Designing a minibinder against a cupin domain

How can a small helical protein hold on to a patch of strands and loops? Greasy side chains on this patch offer surface to bury, but exposed backbone and polar groups lie among them, and burying a polar group without a partner costs energy. The target is a cupin type-2 domain-containing protein from Bacilli, and the binder has 67 residues.

Target: MIEKDLNQSTIFPIGEKIDNDYFVGDAYLSMLTTQSNPIGNVTFAPNARNNWHTHEGGQILLVIGGEGYYQEEGKVAQRLKAGDVVEIAAGIKHWHGAASDSWFVHLAIVRDPSKGDTTWLEPVSESQYQEANQSK

Starting binder: QNDDFTEEDREALEIFERIMEMAARVVESEDLLEQLFDLIREEAMPFFKNPDARRRFERMLRRFRRR

Structure prediction before any mutation:
Amino acid sequence: MIEKDLNQSTIFPIGEKIDNDYFVGDAYLSMLTTQSNPIGNVTFAPNARNNWHTHEGGQILLVIGGEGYYQEEGKVAQRLKAGDVVEIAAGIKHWHGAASDSWFVHLAIVRDPSKGDTTWLEPVSESQYQEANQSK
Amino acid sequence: QNDDFTEEDREALEIFERIMEMAARVVESEDLLEQLFDLIREEAMPFFKNPDARRRFERMLRRFRRR
Repeated sequence: MIEKDLNQSTIFPIGEKIDNDYFVGDAYLSMLTTQSNPIGNVTFAPNARNNWHTHEGGQILLVIGGEGYYQEEGKVAQRLKAGDVVEIAAGIKHWHGAASDSWFVHLAIVRDPSKGDTTWLEPVSESQYQEANQSK
Repeated sequence: QNDDFTEEDREALEIFERIMEMAARVVESEDLLEQLFDLIREEAMPFFKNPDARRRFERMLRRFRRR
């Protein structure tokens, strides 16, 4: 039910469309707080995903809507759904984004902001993305 | 009256409860957790137009804020 209302910002504000080179497809960000540990609400349209990246301070994803993927370099992609939690260790190269058939919404919490910002790397290629979507 | 919850209200309450449970388990900073709960309350309250759903949400939130 909540999935059907994701593009209408059903729980948290959808925010502004992300306009940078670190995302493929349509994604949106609302910074819910920037003091202490930044917390953002991130919304991905179907097929949208961020580039490969690392967080020196680590990150926590709380999935609140839709379905998407999380993948660490060298591992099989993990399909995520509302209610799932991902704890991302410092320095681990990974990406996340929507499944090809669903919007995807998650909170992103920076675990230790004193360690600096995201290090963005290369885009997730279409072939890498399609391979991830074969995970159950 | 207390059974006026829409299916959407019930599902949202369940999702909020799960989110707060997951956050409380993994967020170690009490200050950050309180900030997150304040944020959730501020964003969620206008969502619940049914008074019973709103009261249920507020009770749920209070339970998570106690230690």

Every structure here is computed, and every verdict on binding comes from a prediction, not a measurement. At the start, binder helix 1 lays F16, R18, I19, M22 and V26 on the target, while helix 2 contributes L32, L36, L39, I40 and E43. Each step edits the binder, beginning from the best design so far and being compared with it.

1. Is L to H at position 36, with F to Y at 47, deleterious to binding? Result: yes, predicted to be deleterious. In helix 2, binder L36 rests on target I39, and F47 grazes target T10. Both replacements add polarity, which may suit the greasy I39 poorly, but the variant has no reliable pose to inspect.

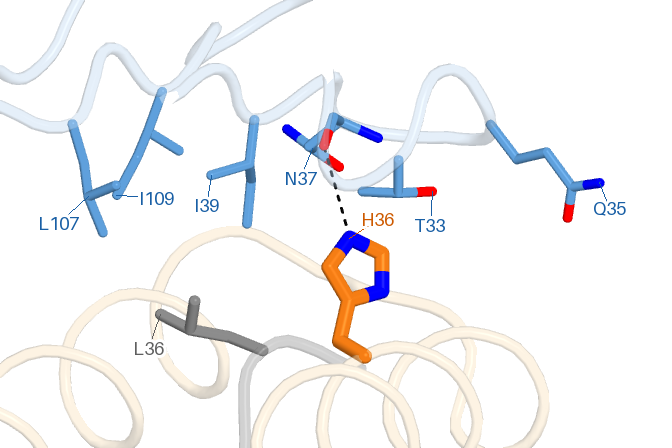
Binder L to H at 36 near target I39, L107 and I109, with the old side chain gray, the new orange and target residues blue. Here and below, any dashes link polar atoms that lie close in one sampled model; only those that persist from model to model count as bonds in the text.

2. How does E to I at position 11, with L to V at 32, change affinity? Result: it probably lowers it, by prediction. Binder position 11 makes no lasting contact either way, and V32 meets target N37 just as leucine does. The shorter valine may bury less surface, but the contacts do not explain the loss.

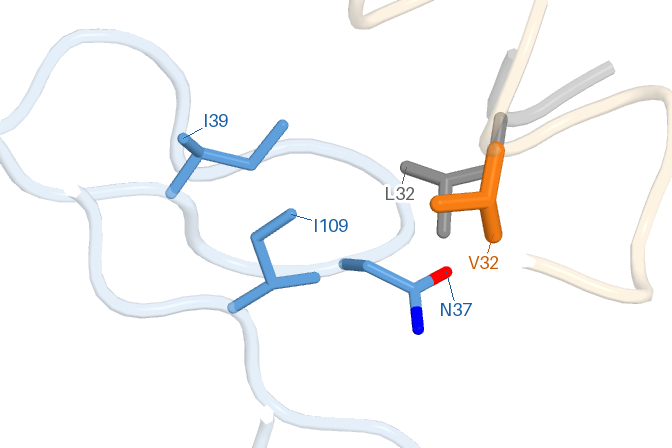
Binder L to V at 32, with target N37, I39 and I109.

3. Weaker or stronger: the binder with R to D at position 18, V to A at 26 and E to D at 43? Result: weaker, as modelled. Originally, binder R18 lies on target G83, V26 on target I60 and E87, and E43 on target F12 and P13. Each edit shortens a contacting side chain, so lost packing is plausible, though the variant's placement is uncertain.

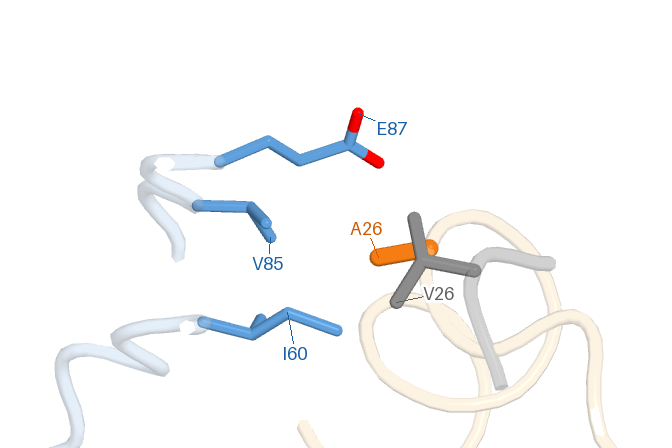
Binder V to A at 26, with target I60, V85 and E87.

4. With A to V at position 12 and Q to W at 35, does the variant retain, exceed or fall short of the current binding? Result: it is predicted to fall far short. Binder A12 has no regular partner, and binder Q35 only brushes target Q35 and S36. Tryptophan may be too bulky beside that loop, but no dependable pose confirms it.

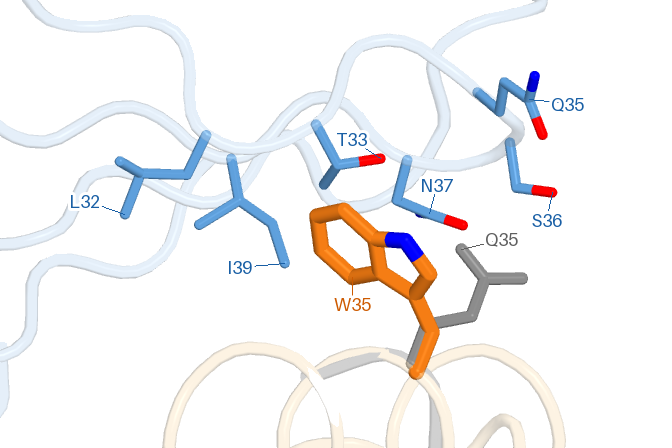
Binder Q to W at 35, overlaid on the earlier pose, with target Q35, S36 and N37.

5. Which binds more strongly, the best design so far or one with R to E at position 18 and I to Y at 40? Result: the existing design, in the prediction. The edits reverse the charge over target G83 and put a large ring where isoleucine meets target F12. Either could hurt, and the variant cannot be placed with confidence.

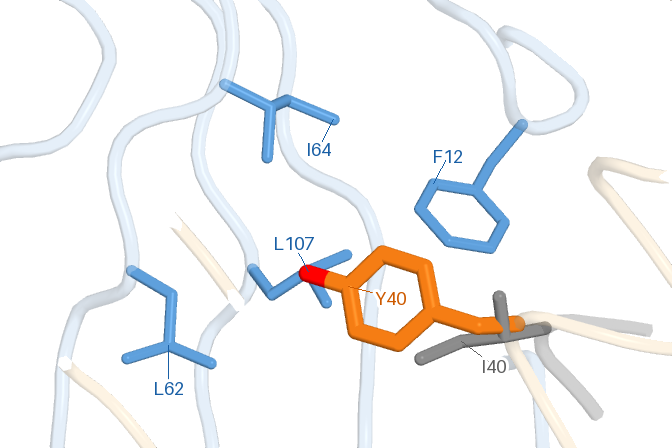
Binder I to Y at 40, with target F12, L62, I64 and L107.

6. What does I to R at position 19, with E to R at 43, do to the strength of the complex? Result: it greatly weakens the modelled complex. Binder I19 normally sits against target I64, and E43 against target F12 and P13. No settled pose emerges. Burying a charge against isoleucine is costly, making position 19 a natural suspect.

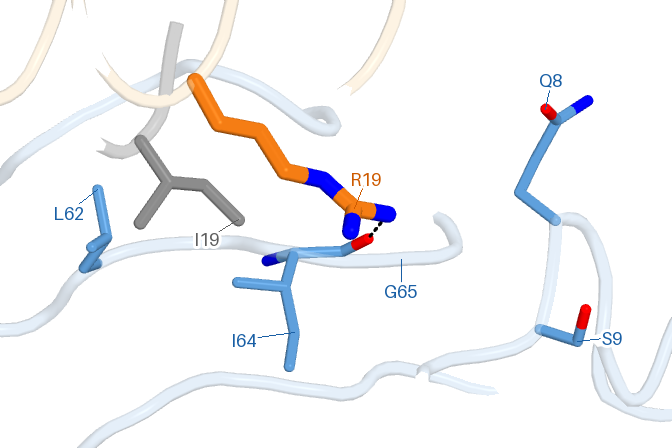
Binder I to R at 19, with target S9, L62 and I64.

7. Is Q to K at position 35, with L to M at 36, deleterious to binding? Result: yes, according to the prediction. Lysine brings a charge beside the target's Q35 and S36 loop, and flexible methionine replaces the leucine on target I39. Without a trustworthy pose, the cause stays open.

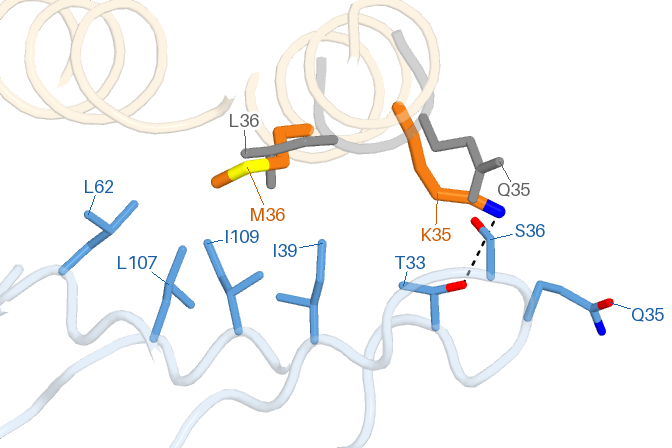
Binder Q to K at 35 and L to M at 36, with target Q35, S36 and I39.

8. How does L to F at position 39, with E to V at 43, change affinity? Result: it probably lowers it sharply, as computed. Binder L39 fits against target L32 and T33, where a rigid ring may be crowded, and valine may be too short to reach target F12 and P13. The variant's pose is unresolved, but added hydrophobicity alone seems insufficient.

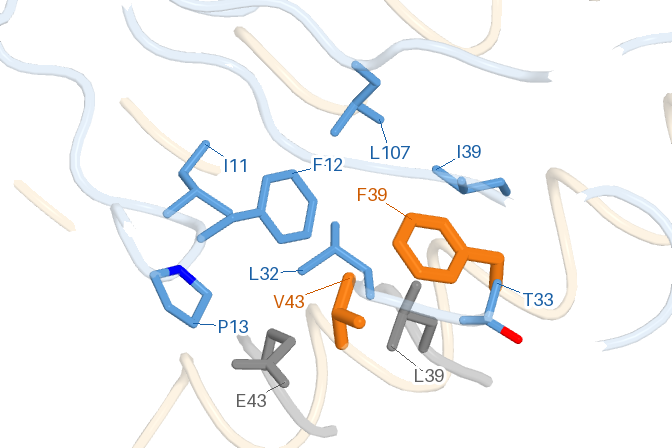
Binder L to F at 39 and E to V at 43, with target F12, P13, L32 and T33.

9. Weaker or stronger: the binder with A to G at position 23 and E to R at 43? Result: predicted to be much stronger, and both edits are carried forward. Where E43 only leans on target F12 and P13, binder R43 hydrogen-bonds to the backbone of target T10 and I11 and packs against I11 and F12. Arginine can donate to backbone carbonyls, which glutamate cannot. Binder G23 skims target L62 as alanine does, while binder L36 loses target I39. The new bonds are the likeliest explanation, although glycine may contribute. This also strengthens the suspicion of R19 in step 6.

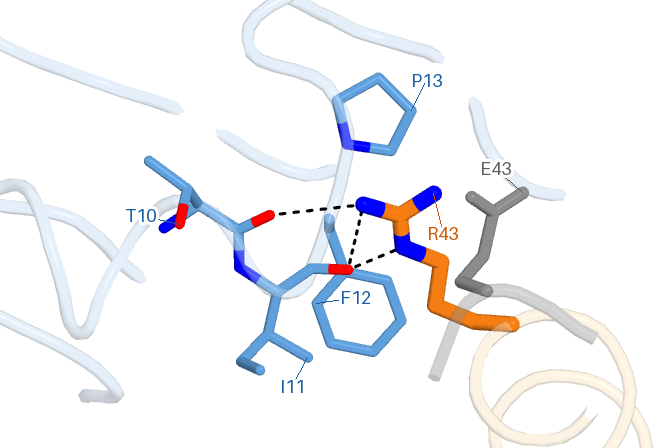
Binder E to R at 43, with target T10, I11, F12 and P13.

10. With F to L at position 16, R to N at 18 and G to Y at 23, does the variant retain, exceed or fall short of the current binding? Result: its predicted binding falls well short. These helix 1 edits shrink the residues over target I11 and G83 and add a large ring facing target L62. Crowding at binder position 23 is conceivable, but the pose is too uncertain to tell.

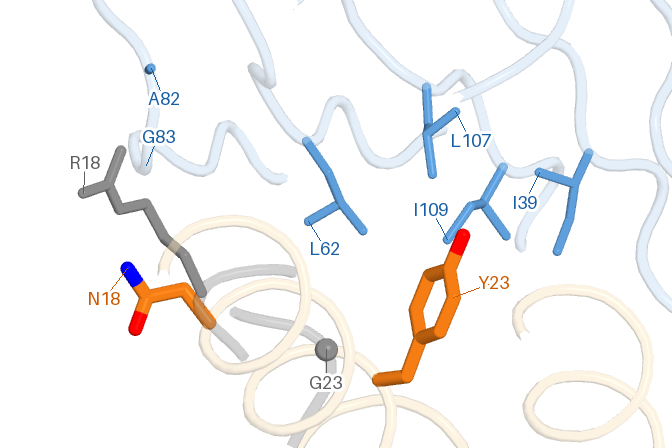
Binder G to Y at 23 and R to N at 18, with target L62, A82 and G83.

11. Which binds more strongly, the best design so far or one with I to G at position 15 and M to Q at 22? Result: the existing design, by a wide predicted margin. Glycine gives up the hold of binder I15 on target Q8 and I11. Methionine spans target L62, G83 and V85, whereas the polar glutamine keeps only V85. The binder shifts, its I19 leaving target F12 and its F47 leaving target I11, which suggests that this packing helps seat both helices.

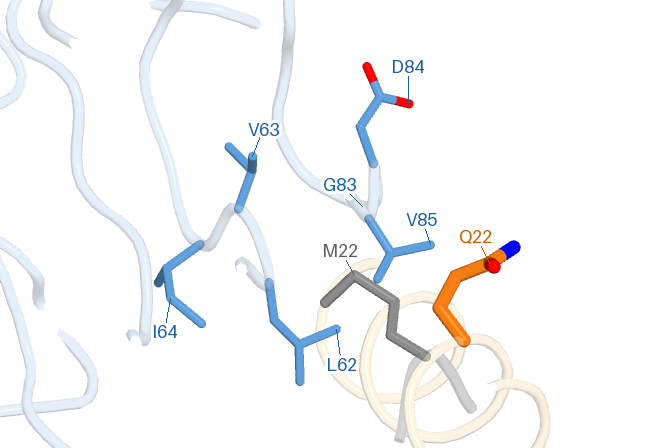
Binder M to Q at 22, with target L62, G83 and V85.

12. What does Q to H at position 35, with I to E at 40, do to the strength of the complex? Result: it is predicted to weaken it. Binder Q35 merely grazes target S36 and N37, while H35 packs on target T33 and I39 and hydrogen-bonds to the backbone of target Q35. Binder E40 loses isoleucine's light touch on target F12. A charge near that ring may outweigh the new contacts, though the edits are not separated.

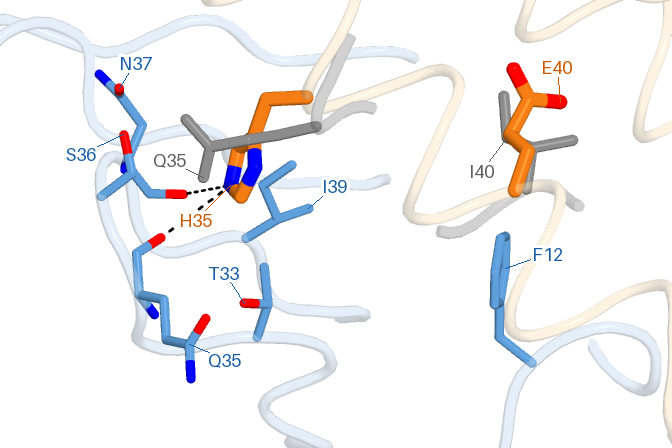
Binder Q to H at 35 and I to E at 40, with target F12, T33, Q35 and I39.

13. Is A to L at position 12, with G to R at 23, deleterious to binding? Result: yes, severely so in the model. Binder L12 only brushes target I11, as alanine does, and R23 loses the slight contact with target L62. Binder I15 trades target I11 for A82, and I19 trades target F12 and I64 for L62 and G83. The larger side chains may be nudging helix 1 off its seat.

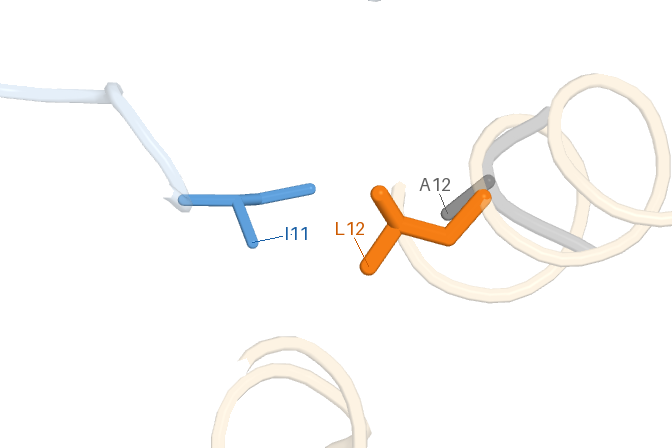
Binder A to L at 12 beside target I11, with the old binder overlaid on the new pose.

14. How does A to M at position 12, with I to N at 15 and V to L at 26, change affinity? Result: a steep drop is predicted. Binder position 12 grows beside target I11, polar asparagine replaces the isoleucine on target Q8 and I11, and leucine may overfill valine's place on target I60, V85 and E87. No convincing pose distinguishes these possibilities.

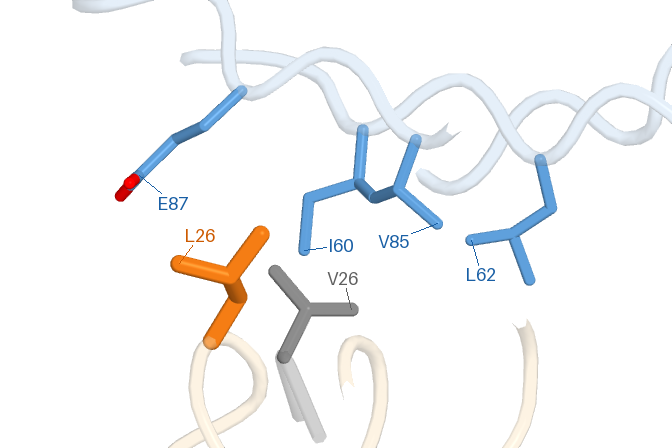
Binder V to L at 26, with target I60, V85 and E87.

15. Weaker or stronger: the binder with R to Y at position 25 and Q to L at 35? Result: stronger, as modelled, and both edits are kept. Binder L35 settles onto target T33, N37 and I39, where glutamine only skims the loop. Binder Y25 drops arginine's faint contact with target G83 and V85, and binder M22 gains target V63. Leucine plausibly helps by covering I39 without the bulk of tryptophan or the polarity of lysine and histidine, though tyrosine may act indirectly.

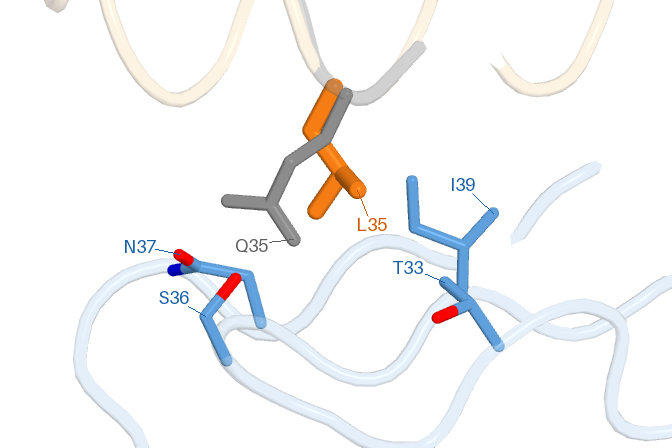
Binder Q to L at 35, with target T33, S36, N37 and I39.

16. With R to L at position 18, E to R at 30 and E to R at 42, does the variant retain, exceed or fall short of the current binding? Result: it exceeds it in the prediction, and all three edits stay. Binder L18 covers target A82 as well as G83, small residues that let a nonpolar side chain approach closely. Binder position 30 remains without a steady partner, and R42 newly grazes target L32. The extra packing may explain the gain, but so may the more positive overall charge.

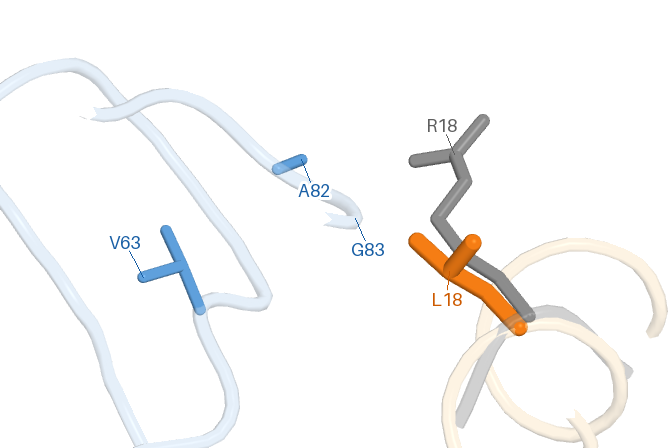
Binder R to L at 18, with target V63, A82 and G83.

17. Which binds more strongly, the best design so far or one with L to R at position 18 and F to A at 47? Result: the existing design is predicted to bind far more strongly. Binder R18 keeps target G83 and hydrogen-bonds to the backbone of target A82, but approaches the like charge of target K81. Binder A47 scarcely reaches target I11, which phenylalanine covers. The pose moves: binder I15 slides from target I11 to A82, I19 from target F12 to L62 and G83, and M22 leaves target L62. Repulsion and lost packing may both contribute.

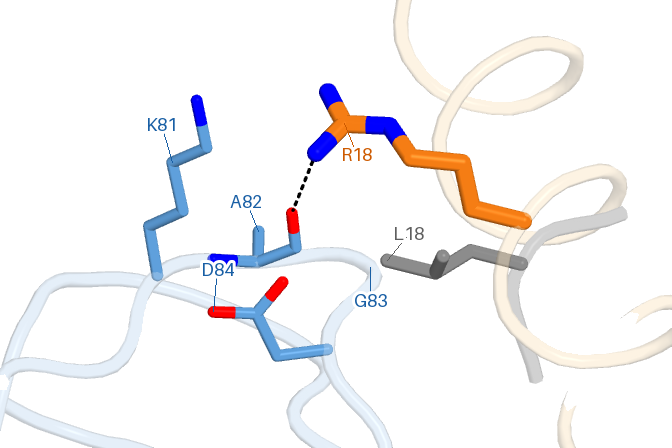
Binder L to R at 18, with target K81, A82 and G83 and the old binder overlaid on the new pose.

18. What does I to G at position 15, with M to S at 22 and P to K at 46, do to the strength of the complex? Result: it markedly weakens the computed complex. Binder P46 has no steady partner, but I15 covers target I11 and M22 covers target L62, G83 and V85. The variant has no credible pose. As in step 11, removing both greasy side chains is the likely cause.

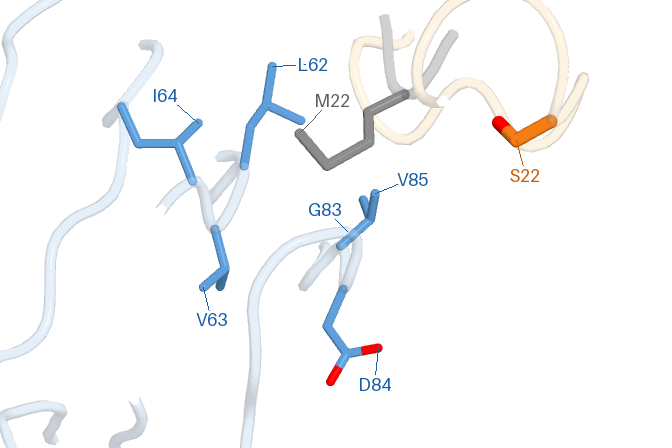
Binder M to S at 22, overlaid on the earlier pose, with target L62, G83 and V85.

The best design overall comes from step 16 and carries binder L18, G23, Y25, R30, L35, R42 and R43. Its predicted binding is far better than the start's, with a confidently modelled interface.

Final binder: QNDDFTEEDREALEIFELIMEMGAYVVESRDLLELLFDLIRRRAMPFFKNPDARRRFERMLRRFRRR

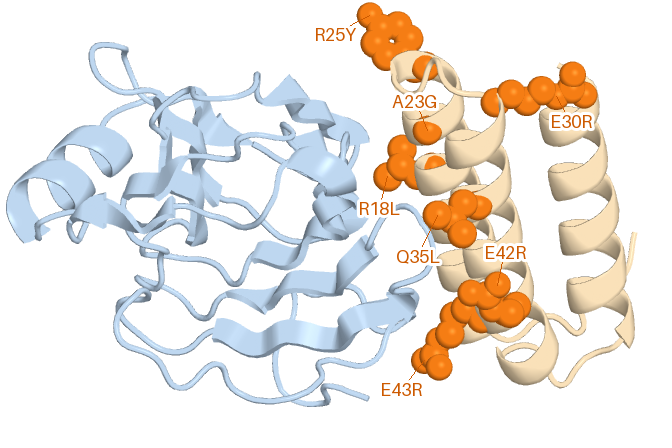
The final complex, with the target pale blue, the binder pale orange and side chains that differ from the start as orange spheres.

What, then, does this target want? Because edits always come in groups, individual preferences are inferences. On binder helix 1, the predictions favor a nonpolar face: I15 and F16 on target I11, L18 on target A82 and G83, I19 on target F12, I64 and L107, M22 on target L62, G83 and V85, and compact V26 on target I60, V85 and E87.

On helix 2, they favor leucines: binder L32 on target N37 and I109, L35 on target T33, N37 and I39, and L39 on target F12, L32, T33 and I39. Binder F47 supplies a ring against target I11, and R43 a long hydrogen-bond donor that reaches the I11 backbone while lying on target F12 and P13.

The predictions argue against bulk at binder positions 12 and 23, large rings at 35 and 39, small or polar residues at 15 and 22, and charge at 18, 19 or 40. They favor close-fitting hydrophobic side chains, with arginine placed where the target's backbone can receive it.